# An antibody Fv against a bacterial DUF3791 domain-containing protein

Target, the DUF3791 domain-containing protein: MDKKILEFITFTIGSIANSVHKSPSEIYKILKQTNIIDGYLVPAYDVLHTFSRQYLVNDIIEFLEEKGVKLC

Starting Fv: VH: QVQLVQSGSEVKKPGASVTVSCKASGYNLLHYLAHWVRQAPGQGLEWIGWIVYINDATNYGQKFEDRVSMTRETSISTAYMELRSLRSDDTAVYYCLTTGIRRDSGIAYWGQGTLVTVSS VL: DIQMTQSPSTLSASVGDRVTITCRASQTVYQNLAWYQQKPGKAPNILIYKASDLKNGVPARFSGGGSGTEFTLTISGLQPDDFATYYCQQNYSLPITFGQGTKVEIK

This is the structural model for those sequences.
Amino acid sequence: MDKKILEFITFTIGSIANSVHKSPSEIYKILKQTNIIDGYLVPAYDVLHTFSRQYLVNDIIEFLEEKGVKLC
Amino acid sequence: QVQLVQSGSEVKKPGASVTVSCKASGYNLLHYLAHWVRQAPGQGLEWIGWIVYINDATNYGQKFEDRVSMTRETSISTAYMELRSLRSDDTAVYYCLTTGIRRDSGIAYWGQGTLVTVSS
Amino acid sequence: DIQMTQSPSTLSASVGDRVTITCRASQTVYQNLAWYQQKPGKAPNILIYKASDLKNGVPARFSGGGSGTEFTLTISGLQPDDFATYYCQQNYSLPITFGQGTKVEIK
């Protein structure tokens, strides 16, 4: 995995964890189980890294809700 | 109903510039890319670049990087592509293509195409 | 850049035939491959995304297969509406690239 993409995944997990007041470990498990890491963050890196932190977090929360997972 | 409507055909001389517009209707653009793709007569499809609607981030194919500019106006749901320093081998149908950033639904909507003819 | 090579370039077939178009990538694109149909004078339309997922509204006679570097589009029971040009397209790595196209003609 490209180092830039790994750093982006780590940043994304931390940003969500802070926003919803859950541990980074719990967020990682949820994003992995819902295929957001491998099916979204990795293949769409060229677009997603251009988003602001707040927009990115909100986008992923909405995506999780579409998959039936609520963080809040 | 999603529709992408492009501006009309253009005839240009070598060295001129052209701007093609692409207006979207029936869509919330927040989670989409606007791509531009061209097709020379009797030829295949060639990607030119994309622009992200929400923040106007761009990525251009290396072949076009020095001559293309892509912009968008979200208030009227319109994307634009300007191609400068036109040559005869730029004669093609230019398509806008809107795709989803999330890959769940295979969203890929094409405009009707705009013929740009470059001749002396 | 990832080169996409389609075969055959032209295919003659009759209504009812089963046809298969092959697309090869110069590097792995994993499952990041789409298939498009284009009729003369019209824009392309997506048929398949993620190598094998059928776009809603596309007839079930279309199917996609493969992953990595080798992909297929199969039409089972060719219909008159299916005579068109087909393109594969990778969306794994920039620049986005297309195969050169396969024209399916009436025999």
């Amino acid at each position: 995995m490209d180092k830039k993409i790994l750093e982006f995944i780590t940043f994304t997990i931390g940003s969500i964890a802070n926003s919803v007041h859950k541990s980074p470990s719990e967020i990682y498990k949820i994003l992995k189980q819902t295929n957001i890491i491998d099916g979204y963050l990795v293949p769409a890196y060229d677009v997603l890294h251009t988003f602001s932190r707040q927009y990115l977090v909100n986008d992923i929360i909405e995506f999780l809700e579409e998959k039936g997972v609520k963080l809040c | 109903q999603v529709q992408l409507v492009q501006s009309g055909s253009e005839v240009k001389k070598p060295g001129a510039s052209v701007t093609v517009s692409c207006k979207a209707s029936g869509y919330n653009l927040l989670h989409y890319l606007a791509h531009w793709v061209r097709q020379a007569p009797g030829q295949g499809l060639e990607w030119i670049g994309w622009i992200v609607y929400i923040n106007d981030a761009t990525n251009y194919g290396q072949k076009f990087e020095d001559r293309v500019s892509m912009t968008r106006e979200t208030s009227i749901s319109t994307a634009y592509m300007e191609l400068r320093s036109l040559r005869s081998d730029d004669t093609a149908v230019y398509y806008c293509l809107t795709t989803g950033i999330r890959r769940d639904s295979g969203i890929a909507y094409w405009g009707q195409g705009t013929l740009v003819t470059v001749s002396s | 850049d990832i080169q996409m090579t389609q075969s055959p370039s032209t295919l003659s077939a009759s209504v009812g035939d089963r046809v298969t178009i092959t697309c090869r990538a110069s590097q792995t694109v994993y499952q990041n491959l789409a298939w498009y149909q284009q009729k003369p004078g019209k824009a392309p339309n997506i048929l398949i995304y993620k190598a094998s997922d059928l776009k809603n509204g596309v007839p079930a006679r279309f199917s996609g297969g493969g992953s990595g570097t080798e992909f297929t589009l199969t039409i089972s029971g060719l219909q008159p509406d299916d005579f068109a040009t087909y393109y594969c397209q990778q969306n794994y790595s920039l620049p986005i690239t297309f195969g050169q196209g396969t024209k399916v003609e009436i025999k």

The site is mostly helical. Target residues Val47, Phe51 and Tyr55 offer nonpolar surface, while Tyr40 and Phe63 lie beside the acidic Asp59, Glu62 and Glu66. All three VH CDRs touch the target, as does CDR-L3.

Binder residues are marked VH or VL and numbered sequentially along each chain; unmarked residues belong to the target. All structures and outcomes are computed estimates of the interface, unsupported by experiment. Each candidate is compared with its parent, the best design so far.

## CDR-H3 and its neighbours

The first candidate combines VH Arg102His with VH Arg103Gly and ranks far lower than the starting Fv. In the parent, VH Arg102 lies against Tyr40 and Phe63, hydrogen-bonds to the Asp59 backbone and forms salt bridges with Asp59, Glu62 and Glu66. VH Arg103 rests on Pro43 and bonds to its backbone. The candidate cannot be placed reliably, plausibly because neither replacement offers arginine's reach or dependable charge.

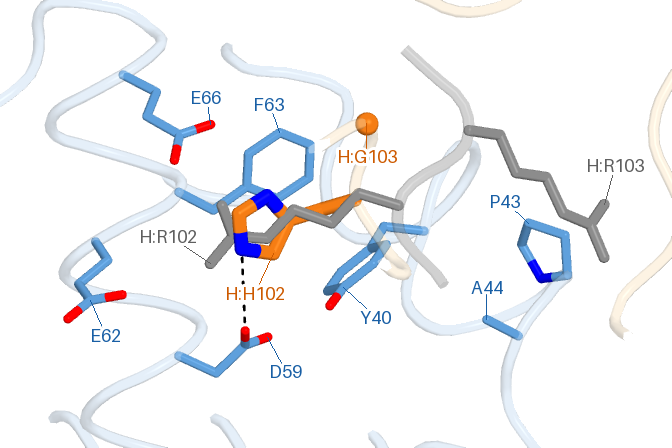
VH Arg102His and Arg103Gly near target Tyr40, Pro43 and Asp59, with old side chains gray, new ones orange and target residues blue. The close-ups each come from a single predicted structure, whose polar contacts are dashed; a bond that most other predictions lack is treated as absent in the text.

VH Leu30Tyr, Arg102Gln and Arg103Ser together are far inferior by the score. The parent's VH Leu30, in CDR-H1, makes a backbone hydrogen bond to Tyr55, but the new contacts are too uncertain to read. Glutamine and serine can donate hydrogen bonds, yet cannot form salt bridges.

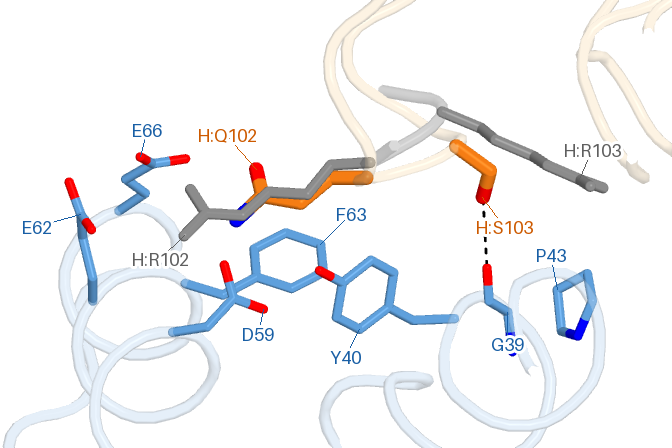
VH Arg102Gln and Arg103Ser beside target Pro43, Asp59 and Glu62.

With VH Val52Trp and Asp104Asn, the Fv ranks far lower. In the parent, VH Val52 meets Val47 and VH Asp104 meets Phe63. No trustworthy arrangement emerges for the candidate; the bulky indole may crowd Val47, though the two changes cannot be separated.

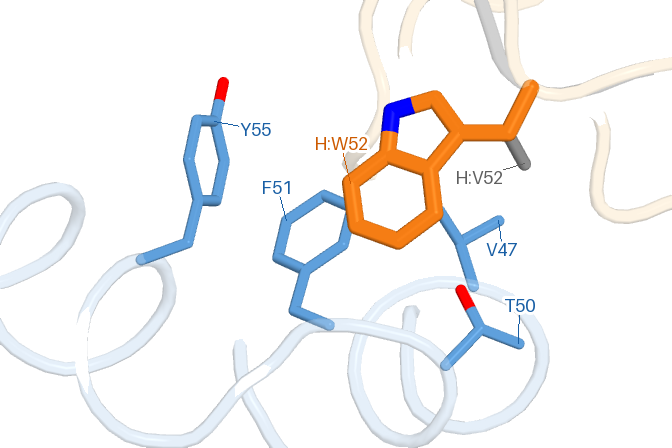
VH Val52Trp, overlaid on the parent's pose, near target Val47 and Phe51.

## Around Phe51, Tyr55 and Tyr40

VH Leu30Asn, VH Ile54Arg and VL Pro95Arg give a candidate far superior by the score, which becomes the parent. VH Asn30 keeps the backbone bond to Tyr55. In CDR-H2, VH Arg54 covers Phe51 and Tyr55 as isoleucine did, and its flat, charged end may suit these rings. VL position 95 has no persistent target contact before or after.

Elsewhere, VH Arg103 moves its hydrogen bond from the backbone of Pro43 to that of Gly39, and VL Leu94 leaves Asp46 for the nonpolar Ala44 and Val47. No single change can be credited with the gain.

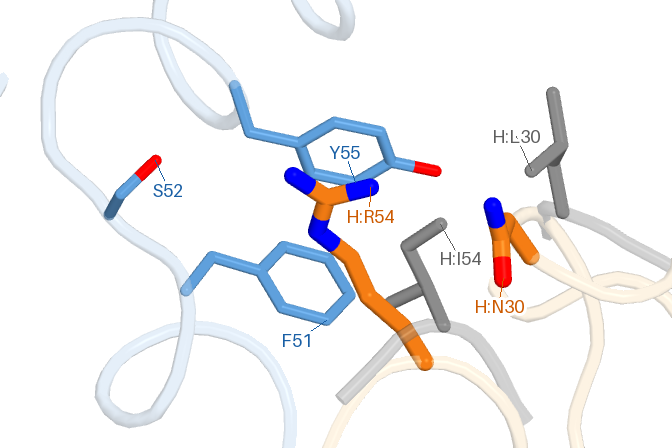
VH Ile54Arg and Leu30Asn beside target Phe51, Ser52 and Tyr55.

Pairing VH Ile101Val with VH Arg102Ser ranks far lower. The first shortens a side chain that touches Val47 and Phe51; the second removes the partner of the acidic cluster. Either loss could explain why the Fv finds no convincing position.

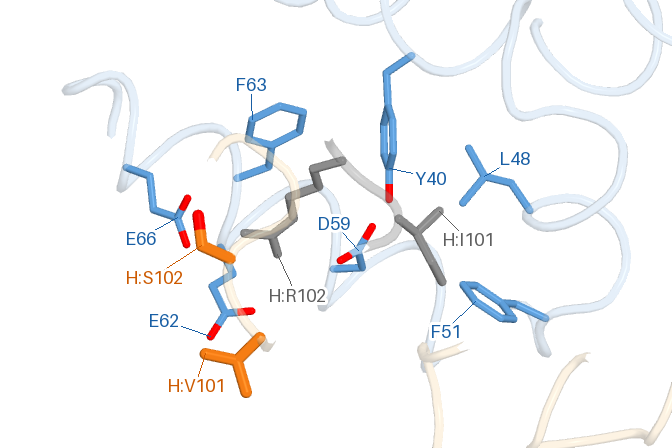
VH Arg102Ser and Ile101Val, overlaid on the parent's pose, near target Tyr40, Phe51 and Asp59.

The candidate bearing VH Arg54Phe and Arg103Phe is much inferior by the score. VH Phe54 keeps Tyr55 but loses Phe51. VH Phe103 leans on Gly39, giving up the hydrogen bond there and the contact with Pro43. Rigid rings without donor groups seem poor substitutes for these flexible arginines.

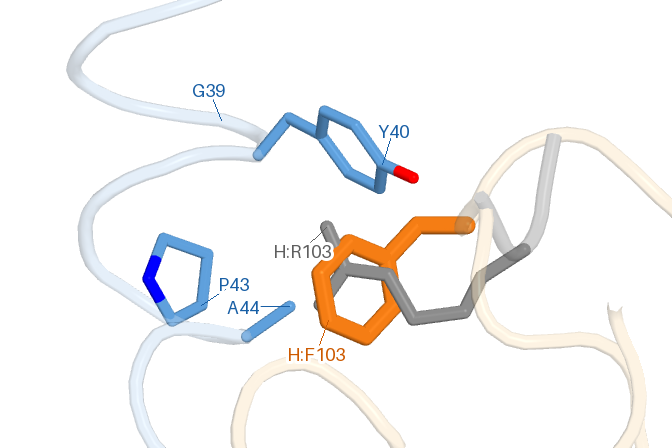
VH Arg103Phe beside target Gly39 and Pro43.

VH Trp50Ile with the reversion VH Arg54Ile ranks far lower. VH Trp50 spans Asp46 and Val47, whereas the smaller isoleucine holds no lasting contact, and VH Leu33 also loses Val47. VH Ile54 still meets Phe51 and Tyr55, so the contacts point to the missing indole, although the reversion may contribute.

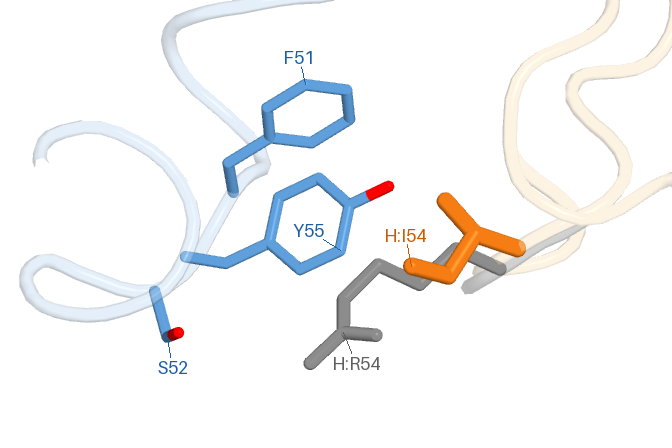
VH Arg54Ile beside target Phe51 and Tyr55.

## CDR-L3 at Pro43

VH Arg102Lys and VL Tyr92Val make a candidate far inferior by the score. Its placement is uncertain even though the positive charge remains. Lysine may be unable to reproduce arginine's spread of bonds to the acidic cluster, and valine removes the ring that VL Tyr92 sets against Pro43.

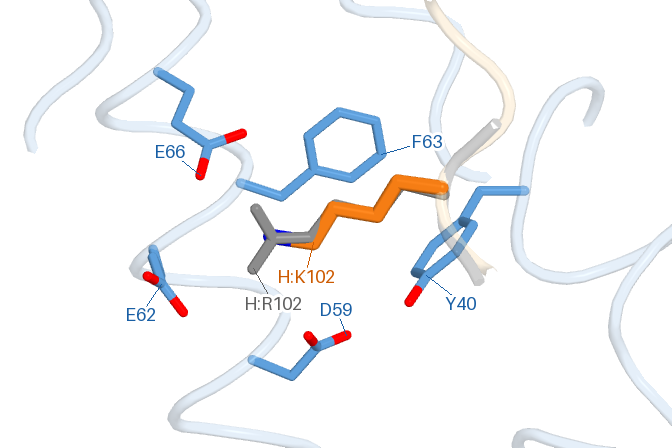
VH Arg102Lys among target Asp59, Glu62 and Glu66.

VL Tyr92Arg with VL Ile96Val ranks about level with the parent and is not carried forward. VL Arg92 preserves the Pro43 contact and adds a hydrogen bond to the Asp38 backbone, without evident net benefit. Neither residue at VL position 96 steadily touches the target. A ring thus appears dispensable at VL position 92.

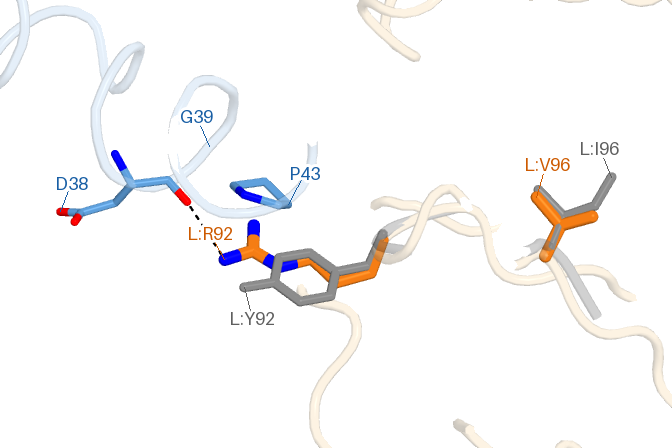
VL Tyr92Arg and Ile96Val with target Asp38, Gly39 and Pro43.

## The acidic helix and the polar contacts

Changing VH His31Arg and Thr99Ser together ranks higher, and this candidate becomes the parent. VH His31 rests on Tyr55 and hydrogen-bonds to it; VH Arg31 instead forms salt bridges with Glu62 and Glu66. VH position 99 makes no stable contact in either form. The new charge pairing plausibly outweighs the contacts lost between VH Leu33 and Val47, VH Ile101 and Phe51, and VH Asp104 and Phe63, though an indirect effect of the serine is possible.

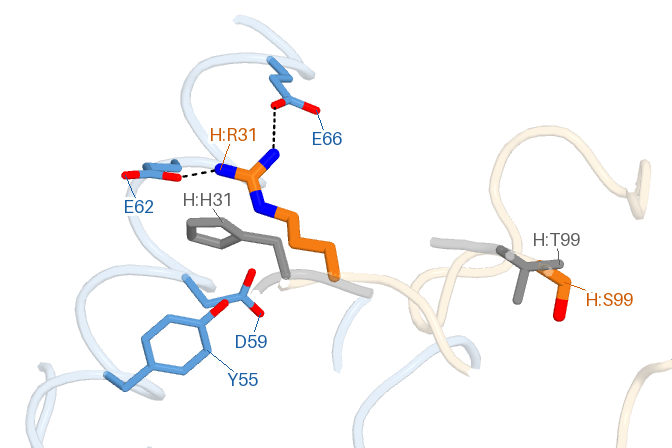
VH His31Arg and Thr99Ser with target Tyr55, Glu62 and Glu66.

VH Asn55His plus VH Asp104Ser is far inferior by the score. VH Asn55 hydrogen-bonds to both the side chain and backbone of Thr50. Histidine touches Thr50 and Phe51 but keeps only the side-chain bond. VH Ser104 removes a negative charge near Glu66 and merely grazes that residue and Phe63, while VH Arg31 loses its Glu66 salt bridge. The lost polar bonds may cost more than the relieved repulsion returns.

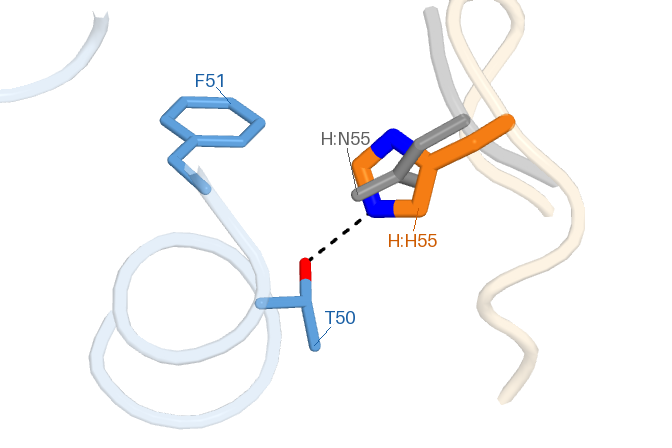
VH Asn55His beside target Thr50 and Phe51.

The candidate with VH Arg103Glu and VL Leu94Val ranks lower. Glutamate cannot donate arginine's hydrogen bond to the Gly39 backbone, and it leaves Pro43 too. VL Val94 retains Ala44 and Val47 and adds a main-chain bond to Pro43. VH Leu33 regains Val47, VL Tyr92 bonds to the Asp38 backbone, and VH Asp104 no longer sits close to Glu66. These gains apparently fall short of replacing the arginine.

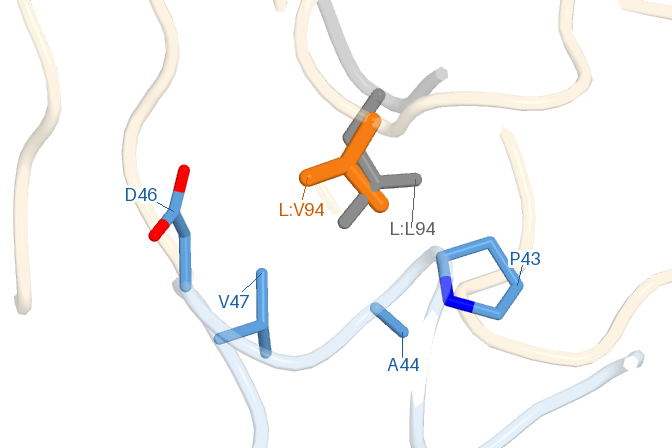
VL Leu94Val near target Pro43, Ala44 and Val47.

## From Val47 to Phe63

VH Asn30Ser, Asn59Tyr and Ile101Ala together rank far lower. In the parent, VH Asn30 only brushes Tyr55 and VH Asn59 only brushes Asp46, whereas VH Ile101 sits against Val47. Alanine may leave a nonpolar gap, but without a dependable structure the cause stays open.

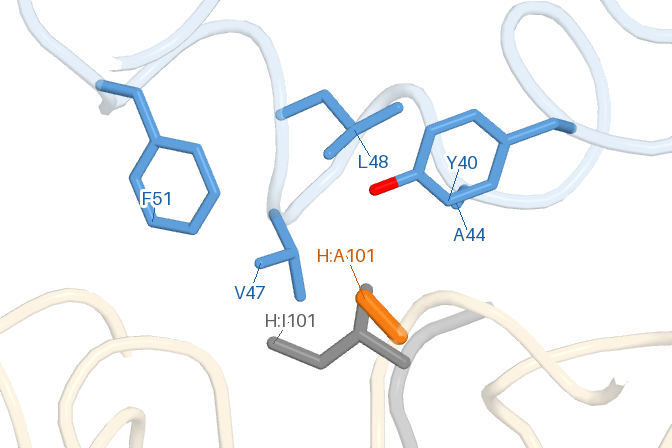
VH Ile101Ala near target Tyr40, Val47 and Phe51.

Combining VH Asn30Arg, VH Arg102Ile and VL Tyr92Trp proves much inferior by the score. The parent's VH Arg102 now bridges Asp59 and Glu66, which isoleucine cannot do. The complex is poorly defined, so whether the new arginine reaches Tyr55 or the tryptophan keeps Pro43 is unknown.

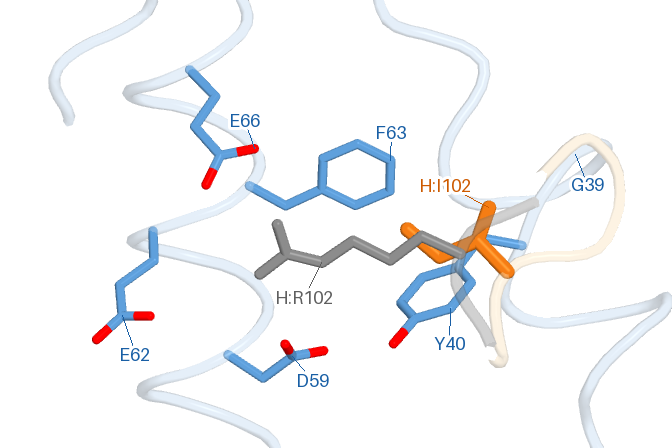
VH Arg102Ile, overlaid on the parent's pose, near target Asp59, Phe63 and Glu66.

With VH Val52Leu, VH Arg102Gln and VL Tyr92Phe, the candidate ranks far lower. It has no reliable docking arrangement. The changes facing Val47 and Pro43 are chemically mild, which makes the lost charge beside Asp59 and Glu66 the likeliest cause.

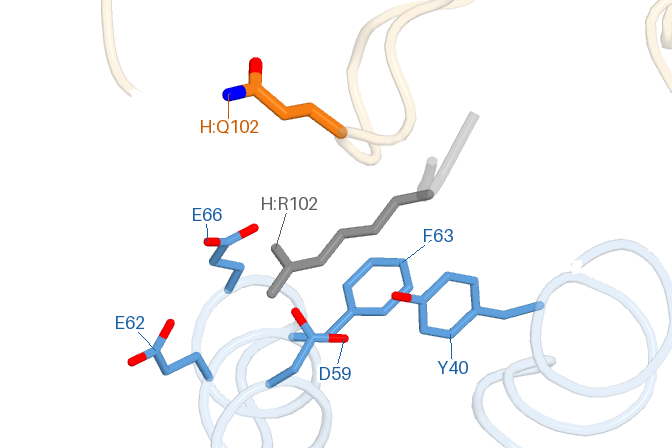
VH Arg102Gln, overlaid on the parent's pose, near target Tyr40, Asp59 and Glu66.

## The interface as a whole

The best design carries VH Leu30Asn, His31Arg, Ile54Arg and Thr99Ser, together with VL Pro95Arg. It ranks far higher than the starting Fv, and its interface is predicted with moderate confidence.

Its sequence: VH: QVQLVQSGSEVKKPGASVTVSCKASGYNLNRYLAHWVRQAPGQGLEWIGWIVYRNDATNYGQKFEDRVSMTRETSISTAYMELRSLRSDDTAVYYCLTSGIRRDSGIAYWGQGTLVTVSS VL: DIQMTQSPSTLSASVGDRVTITCRASQTVYQNLAWYQQKPGKAPNILIYKASDLKNGVPARFSGGGSGTEFTLTISGLQPDDFATYYCQQNYSLRITFGQGTKVEIK

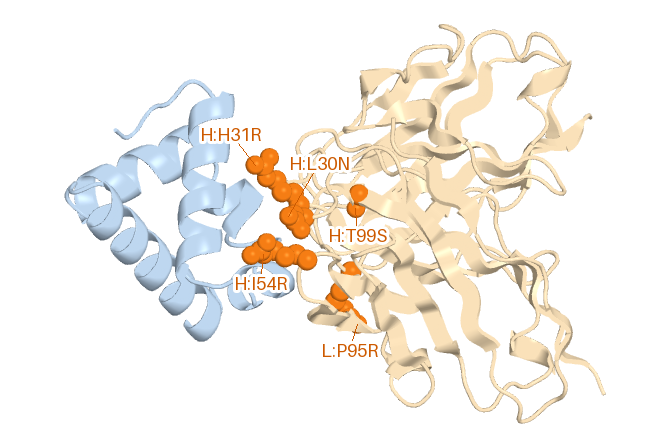
The final complex, with the target pale blue, the binder pale orange and side chains that differ from the start as orange spheres.

The predictions favor arginine facing the target's acidic helix, at VH positions 31 and 102. Every candidate replacing VH Arg102, even with lysine, ranks far lower, although each also carries other changes. They also favor arginine at VH position 54 over Phe51 and Tyr55, and hydrogen-bond donors aimed at the target backbone: VH Asn55 at Thr50 and VH Arg103 at Gly39.

Around Val47, the preferred surface is nonpolar, built from VH Trp50, VH Val52, VH Ile101 and VL Leu94. VL position 92 appears to accept either tyrosine or arginine against Pro43. On the evidence of these combined changes, the predictions discourage removing the CDR-H3 arginines, shrinking VH Trp50 or VH Ile101, and enlarging VH Val52 or VH Asn55.